The site considered here, on dimethylamine methyltransferase from Thermodesulfobacteriota, poses a problem of mixed chemistry. Its helices set positively charged lysines close to alanine, isoleucine and leucine, with an arginine in an adjoining loop. Lysine and arginine are themselves mixed, with a charged tip on a hydrocarbon stem, so a binder can meet them with either an acid or a nonpolar group. The binder is a 112-residue nanobody (VHH), and the target sequence may be a single domain of the protein.

Target: MTHSDAGNYKAKHPSDIKINENIAKAVEKKSIDGMITCADAEIIADALRVTMRDVGLAVDMMEIRISKCQLGLFGYSPEKMIVKPADGVSEVLEKSIREALLNGRLPCTAAWNIATQFGIPKMEVSAACEALKIKVKPCQLGAF

Starting design: EVQLVESGGGLVQAGGSLRLSCVASGIIDDDDLMAWYRQPPGNERDWVATIMDSFINYADSVKGRFTVSRDNAKNTLYLQMNSLEPEDTATYYCWDLDDLIWGQGTLVTVSS

The predicted pose of the binder on its target:
């Protein structure tokens, strides 16, 4: 889900959802020019003992954009396509990716778990997905 | 630029108390999210406590025994540790969200 206009963010959410004030305070301290990085969002989630989804909801309701996706999929403007397809994908890695697909797509959470399981950078999992022509969805923060 | 320096660790017998200090080289205030973590020997770093404004939260294993606080005038975060158990043996680290920095750690050893 992409943000199309800061003035319309409330129309995107059910009217009964409230911003978590502790998350909002932490996001305000880490945001710069209306953006917060995926890594900072992760750090906030860990430090406050809330979920990435909780942080993503608060960020969206605050009309703050997420940048520097840790899988390299968005948020590097003006740079685009910063993750290149891997030169090769091991059979074991490909199997792990394909077994974790949901509706033909690899959830961001699964990509992170695979990176941890294999001891490789998150962007290396993204590079494998590019080589395999597998899309990553959904973002843990709700950005896509 | 900003540095965090932990102190107050040492050897203590089970049931004893220690107060850890974390001095920041920069200004801290109530809105700063700060936390204590600990790393038991041979294990990964575990979360202990978080403080930001009126929000204070503790790991279940330390609730009722540990108290986090801070003195902004001294740029210092504290961890008061009471009723210490051998399982509390670890290197304790101070952490700050704004600058994403860790201190060097202070070793706490609790003997039975």
């Amino acid at each position: 889900m992409t943000h199309s206009d800061a003035g319309n963010y409330k129309a995107k959410h059910p009217s009964d959802i409230k911003i978590n004030e502790n998350i909002a305070k932490a996001v305000e301290k880490k945001s710069i020019d209306g953006m917060i990085t995926c890594a900072d969002a992760e750090i906030i989630a860990d430090a406050l003992r809330v979920t990435m989804r909780d942080v993503g909801l608060a960020v969206d309701m605050m009309e703050i954009r997420i940048s520097k996706c840790q899988l390299g999929l968005f948020g590097y403007s003006p740079e685009k396509m910063i993750v290149k397809p891997a030169d090769g994908v091991s059979e074991v890695l490909e199997k792990s990716i394909r077994e974790a697909l949901l509706n033909g797509r690899l959830p961001c959470t699964a990509a992170w778990n695979i990176a941890t399981q294999f001891g490789i950078p998150k962007m290396e999992v993204s590079a494998a997905c590019e080589a395999l022509k597998i899309k990553v969805k959904p973002c843990q923060l709700g950005a896509f | 630029e900003v540095q965090l320096v932990e102190s107050g660790g040492g050897l203590v017998q089970a049931g004893g108390s220690l107060r850890l200090s974390c001095v920041a080289s920069g200004i801290i205030d109530d809105d700063d999210l700060m936390a204590w973590y600990r790393q038991p020997p041979g294990n990964e770093r575990d979360w202990v406590a978080t403080i930001m404004d009126s929000f204070i939260n503790y790991a279940d294993s330390v609730k009722g025994r540990f108290t986090v606080s801070r003195d902004n005038a001294k740029n210092t975060l504290y961890l008061q540790m009471n009723s210490l158990e051998p399982e509390d043996t670890a290197t304790y680290y101070c952490w700050d969200l704004d600058d994403l920095i860790w201190g060097q750690g202070t070793l706490v050893t609790v003997s039975s």

All structures and outcomes below are model predictions, and none comes from an experiment. Numbering runs sequentially along each chain, without an antibody numbering scheme. Each variant is made from the best design so far and compared with it.

## Variant 1: D98→L

The replacement D98→L is in the binder's CDR3. The starting design has no reliable placement on the target, so D98 has no known partners. According to the structural model, the replacement increases binding, and it is carried forward.

L98 only grazes target K29 and K30. A leucine may sit comfortably beside the lysine stems and costs less to take out of water than an aspartate, although such light contact hardly explains the gain.

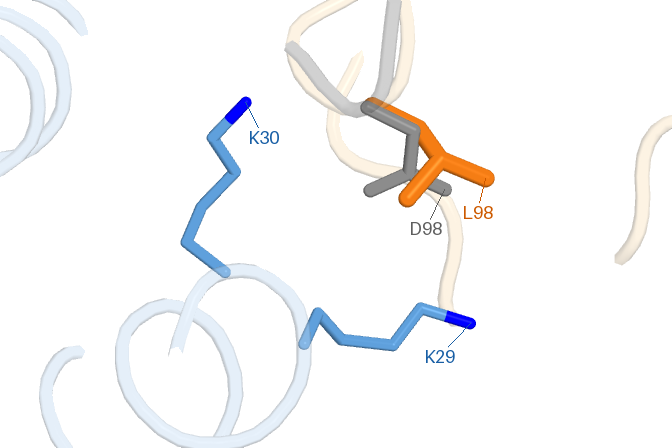
Binder D98→L beside target K29 and K30, with the old side chain in gray, the new one in orange and target residues in blue. These views use one predicted model apiece and draw its polar contacts as dashes; a bond that most other predictions lack is treated as absent in the text.

## Variant 2: T50→P

In CDR2, T50→P replaces a threonine that hydrogen-bonds to the backbone of target A47. Following this replacement, predicted binding is reduced, and T50 stays.

The model can no longer place the binder with confidence. Proline has no hydrogen bond donor and restricts the backbone, either of which could be responsible.

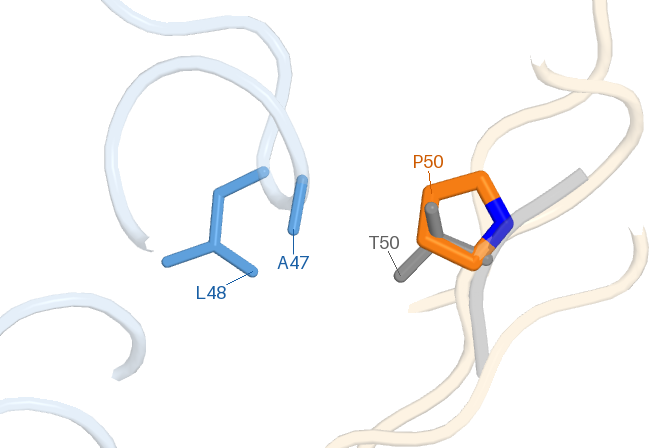
Binder T50→P with target A47 and L48.

## Variant 3: I28→D and M52→F

I28→D changes a CDR1 residue with no lasting target contact, while M52→F changes a CDR2 residue that lies against target N22 and K25. When introduced into this binder, the pair is predicted to improve binding, and both replacements are kept.

D28 also finds no steady partner. F52 retains the methionine's contacts and reaches target A26 and K29 as well. Elsewhere, binder D32 loses a salt bridge to target K29, and binder Y37 a hydrogen bond to target D46. The broad ring plausibly suits this helix face, but the variant cannot show which replacement matters.

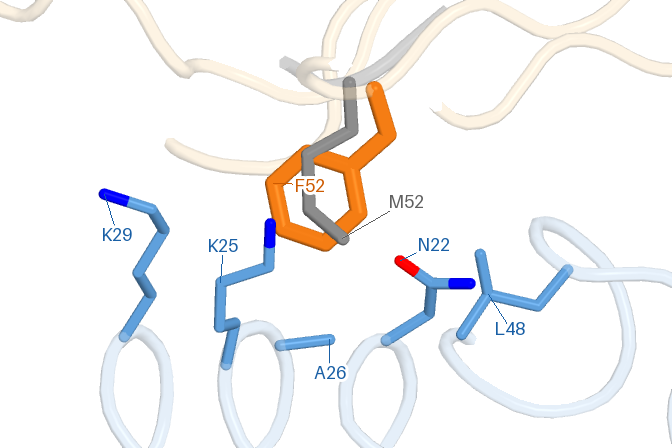
Binder M52→F with target N22, K25, A26, K29 and L48.

## Variant 4: D29→I, F52→Q and L100→D

D29→I removes a CDR1 salt bridge to target K29, F52→Q removes the ring covering target N22, K25, A26 and K29, and L100→D removes a CDR3 leucine resting on target I43. In the structural model, the combination decreases binding and is dropped.

I29 makes no steady contact, Q52 hydrogen-bonds to the backbone of target N22, and D100 lies near target D40. Binder D32 regains its salt bridge to target K29, and binder T50 now packs against target A47. Lost nonpolar contact and repulsion between the two aspartates may outweigh these additions.

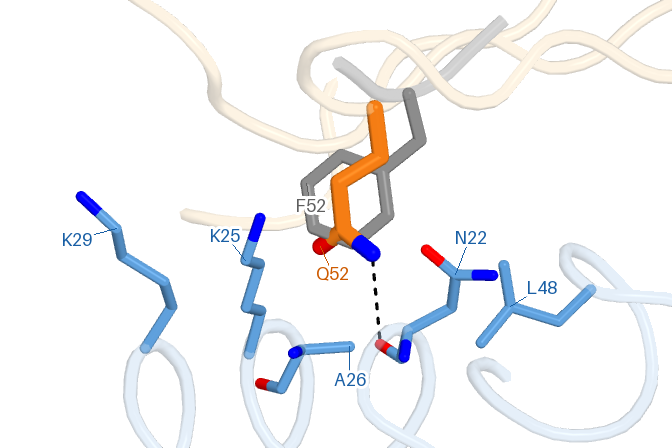
Binder F52→Q with target N22, K25, A26, K29 and L48.

## Variant 5: I56→T

I56→T alters a CDR2 residue that has no regular contact with the target. Following the replacement, computed binding is essentially unaltered, and I56 is retained.

T56 is equally uninvolved, though binder D31 gains some packing against target K29. The position probably tolerates both side chains because it lies outside the interface.

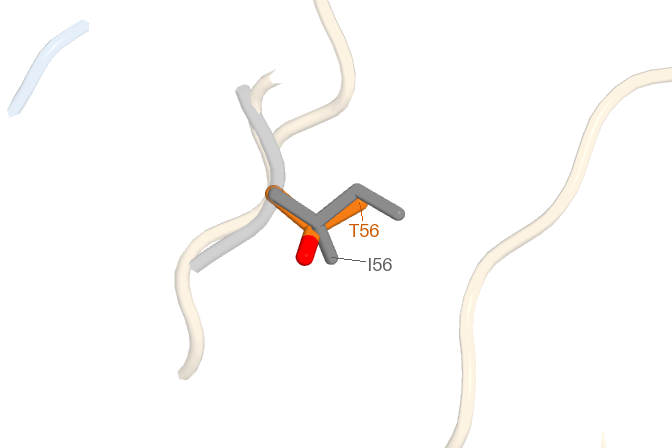
Binder I56→T, with no target residue near enough to be drawn.

## Variant 6: D31→Y and F55→L

D31→Y replaces a CDR1 aspartate that forms a salt bridge with target K29, and F55→L replaces a CDR2 ring packed against target N22 and L48. Introduced together, they severely impair predicted binding and are discarded.

No dependable complex emerges. Tyrosine cannot supply the negative charge, and leucine offers less surface than phenylalanine, so either replacement could account for the loss.

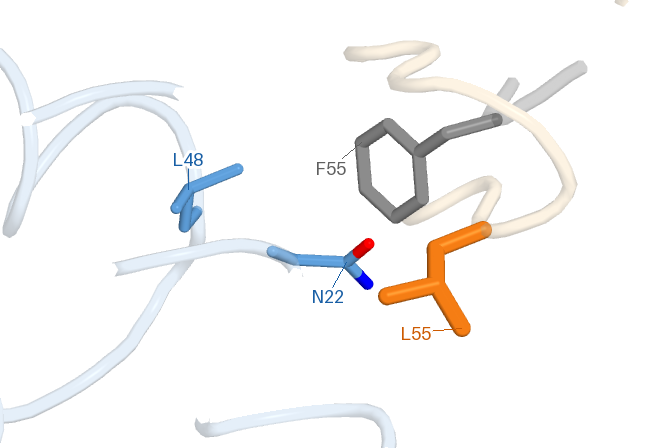
Binder F55→L with target N22 and L48.

## Variant 7: F52→L, L98→F and L100→I

F52→L changes the residue spanning target N22, K25, A26 and K29. It comes with L98→F and L100→I, at leucines that pack against target K29 and I43 respectively. According to the model, the set greatly decreases binding and is not kept.

The binder's position becomes uncertain even though all three side chains remain hydrophobic. Shape therefore seems to matter, but no one replacement can be blamed.

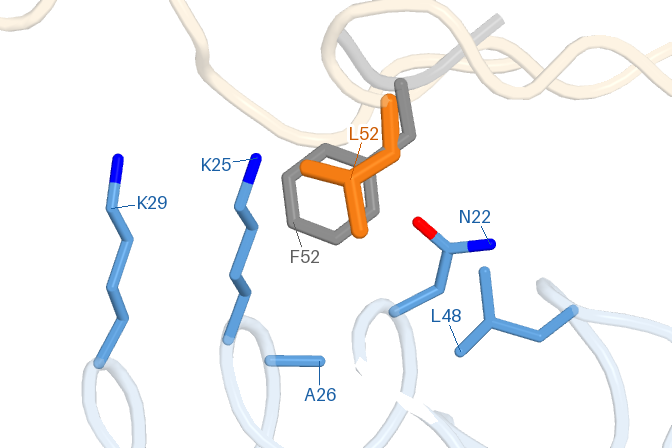
Binder F52→L with target N22, K25, A26, K29 and L48.

## Variant 8: F52→M

F52→M restores methionine in place of the ring that touches target N22, K25, A26 and K29. After this reversal, predicted binding is about the same, and F52 stays.

M52 contacts only target N22 and K25, so the ring's longer reach appears to add little. This variant still carries D28, which suggests that I28→D contributed to the gain in variant 3, in a way the contacts do not explain.

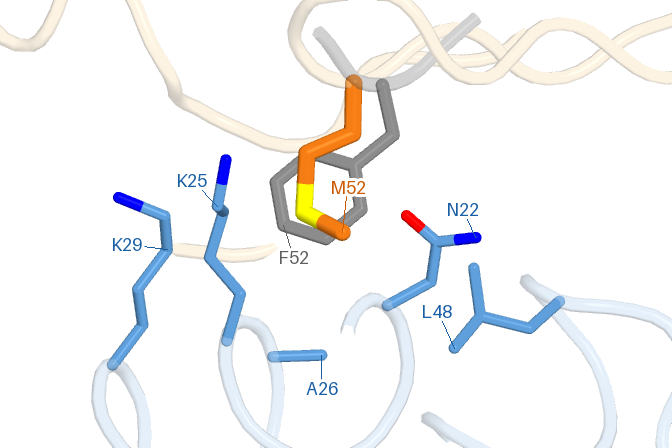
Binder F52→M with target N22, K25, A26, K29 and L48.

## Variant 9: D29→I, D53→G and N57→L

D29→I and D53→G replace aspartates that form salt bridges with target K29 and K25 respectively. N57→L, in CDR2, replaces an asparagine that just brushes target R49. In this binder, the three are predicted to improve binding greatly, and all are carried forward.

Neither I29 nor G53 holds a steady contact, but L57 packs against target R49, and binder D31 adds a backbone hydrogen bond to target K29. Leucine may suit the arginine's stem, and glycine may let CDR2 settle differently. The credit cannot be divided, but the two salt bridges are dispensable in this combination.

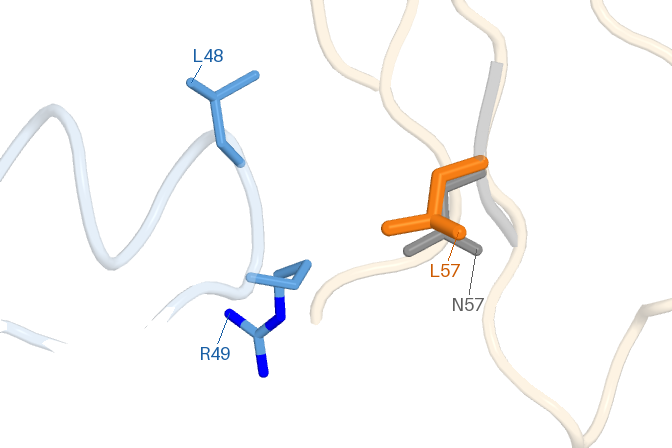
Binder N57→L with target L48 and R49.

## Variant 10: F52→P

F52→P puts proline where the ring lies along target N22, K25, A26 and K29. The structural model indicates a large decrease in binding, so F52 remains.

The variant has no trustworthy docked position. Since methionine serves about as well as phenylalanine, the likely trouble is proline's short reach or its constraint on the CDR2 backbone, more than the loss of aromatic character.

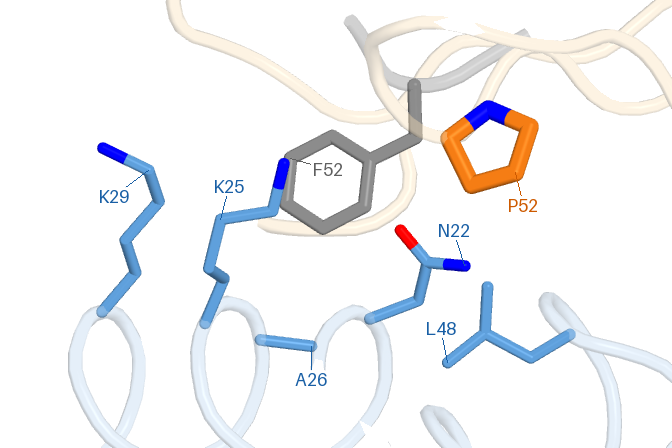
Binder F52→P, laid onto the earlier design's pose, with target N22, K25, A26, K29 and L48.

## Variant 11: L98→D

L98→D returns aspartate to a position where leucine now packs against target K29 and makes a backbone hydrogen bond with target K30. Following this replacement, modelled binding is reduced, and L98 is retained.

D98 keeps the hydrogen bond and forms a salt bridge with target K29. That ion pair apparently fails to repay the lost packing and the cost of stripping water from the charges. The result agrees with variant 1.

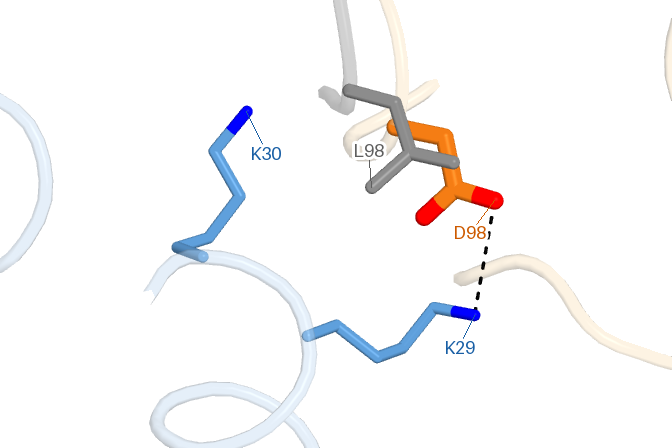
Binder L98→D with target K29 and K30.

## Variant 12: T50→L, F55→T and L97→D

T50→L replaces the hydrogen bond partner of target A47, and F55→T the ring on target N22 and L48. L97→D replaces a CDR3 leucine that nestles against target A26, K30 and I44, with a backbone hydrogen bond to K30. When introduced together, they sharply impair predicted binding and are dropped.

The model finds no convincing complex. Removing a hydroxyl, shrinking a large side chain and putting charge against nonpolar residues could each do harm, and their effects cannot be separated.

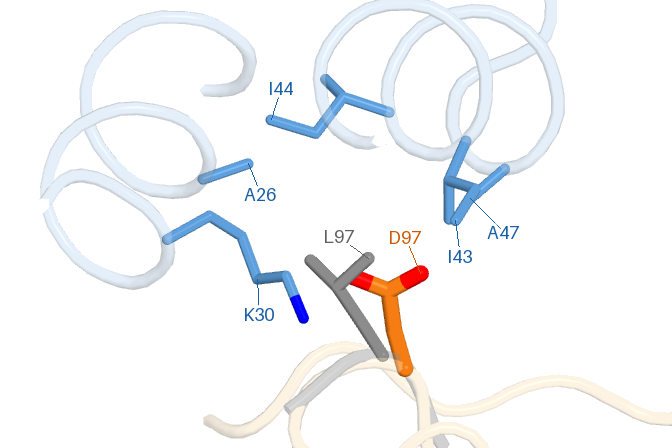
Binder L97→D, laid onto the earlier design's pose, with target A26, K30, I43, I44 and A47.

## Variant 13: I56→T, D99→E and L100→D

I56→T and D99→E change residues without steady target contacts, while L100→D changes the leucine on target I43. According to the structural model, these replacements decrease binding, and none is kept.

T56 and E99 remain without partners, and D100 again sits near the like charge of target D40. Binder L33 also loses its packing on target A47, and binder L98 its packing on target K29. L100→D is the main suspect, since I56→T was neutral earlier and D99→E preserves charge, but it is not tested alone.

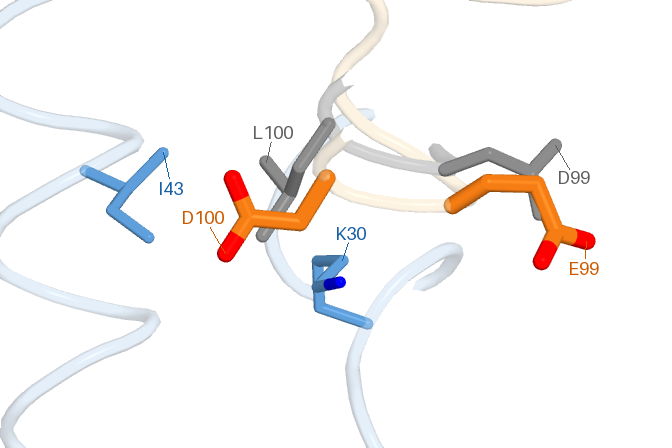
Binder L100→D and D99→E with target K30 and I43.

## Variant 14: L33→G

L33→G removes a CDR1 side chain that sits against target A47 and L48. Following the replacement, predicted binding is much reduced, and L33 stays.

The binder no longer docks reliably. Glycine probably leaves a gap over this nonpolar patch and may also loosen the binder's backbone.

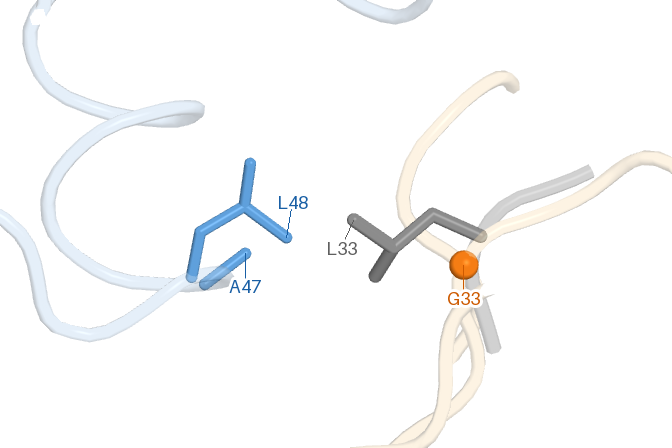
Binder L33→G with target A47 and L48.

## Variant 15: D31→Y, F55→I and L100→I

D31→Y replaces the aspartate that holds target K29 through both a salt bridge and a backbone hydrogen bond. F55→I and L100→I replace the residues packed on target N22 and L48, and on target I43, respectively. Brought into this binder, the set is expected to impair binding severely, and it is discarded.

Again there is no reliable placement. The result resembles variant 6, which also changes positions 31 and 55, and variant 7, which shares L100→I, but none of the three isolates a cause.

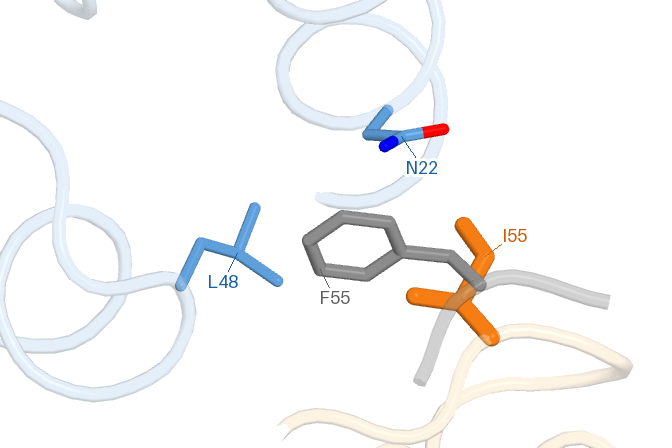
Binder F55→I with target N22 and L48.

## The final design

The best design overall is variant 9, which carries I28→D, D29→I, M52→F, D53→G, N57→L and D98→L. It is predicted to bind far better than the starting design, though the modelled interface is only moderately confident.

Final sequence: EVQLVESGGGLVQAGGSLRLSCVASGIDIDDDLMAWYRQPPGNERDWVATIFGSFILYADSVKGRFTVSRDNAKNTLYLQMNSLEPEDTATYYCWDLLDLIWGQGTLVTVSS

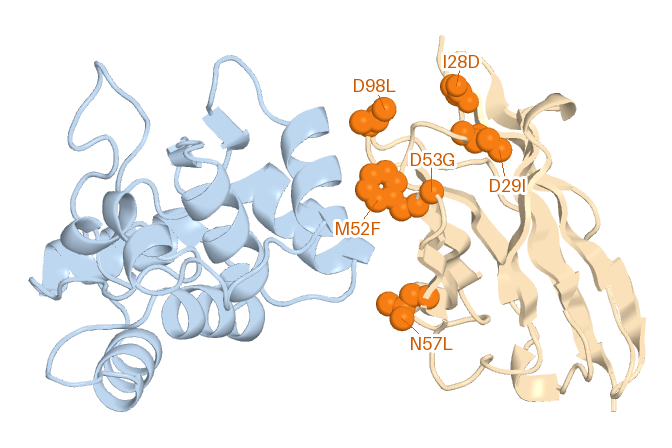
The whole final complex, with the target in pale blue, the binder in pale orange and the side chains that differ from the start as orange spheres.

## What this target wants

The predictions favor a largely nonpolar binding face that covers both the target's hydrophobic residues and the stems of its basic ones. Single replacements support leucine at binder position 33 against target A47 and L48, leucine over aspartate at 98 against target K29, and phenylalanine or methionine at 52 against target N22 and K25.

Binder F55 on target N22 and L48, L57 on target R49, L97 among target A26, K30 and I44, and L100 on target I43 also look worth keeping, on the evidence of combined replacements. Two binder tryptophans, never varied, complete the face: framework W47 on target R49, and W95 on target I43 and A47.

The favored polar contacts are few: binder T50 to the backbone of target A47, binder D31 to target K29, and backbone hydrogen bonds joining binder L97 and L98 to target K30. The predictions argue against proline at binder positions 50 and 52, glycine at 33 and, less directly, an acid at 100 near target D40. They also caution against reshaping several packed side chains at once, or giving up packing just to pair an acid with a lysine.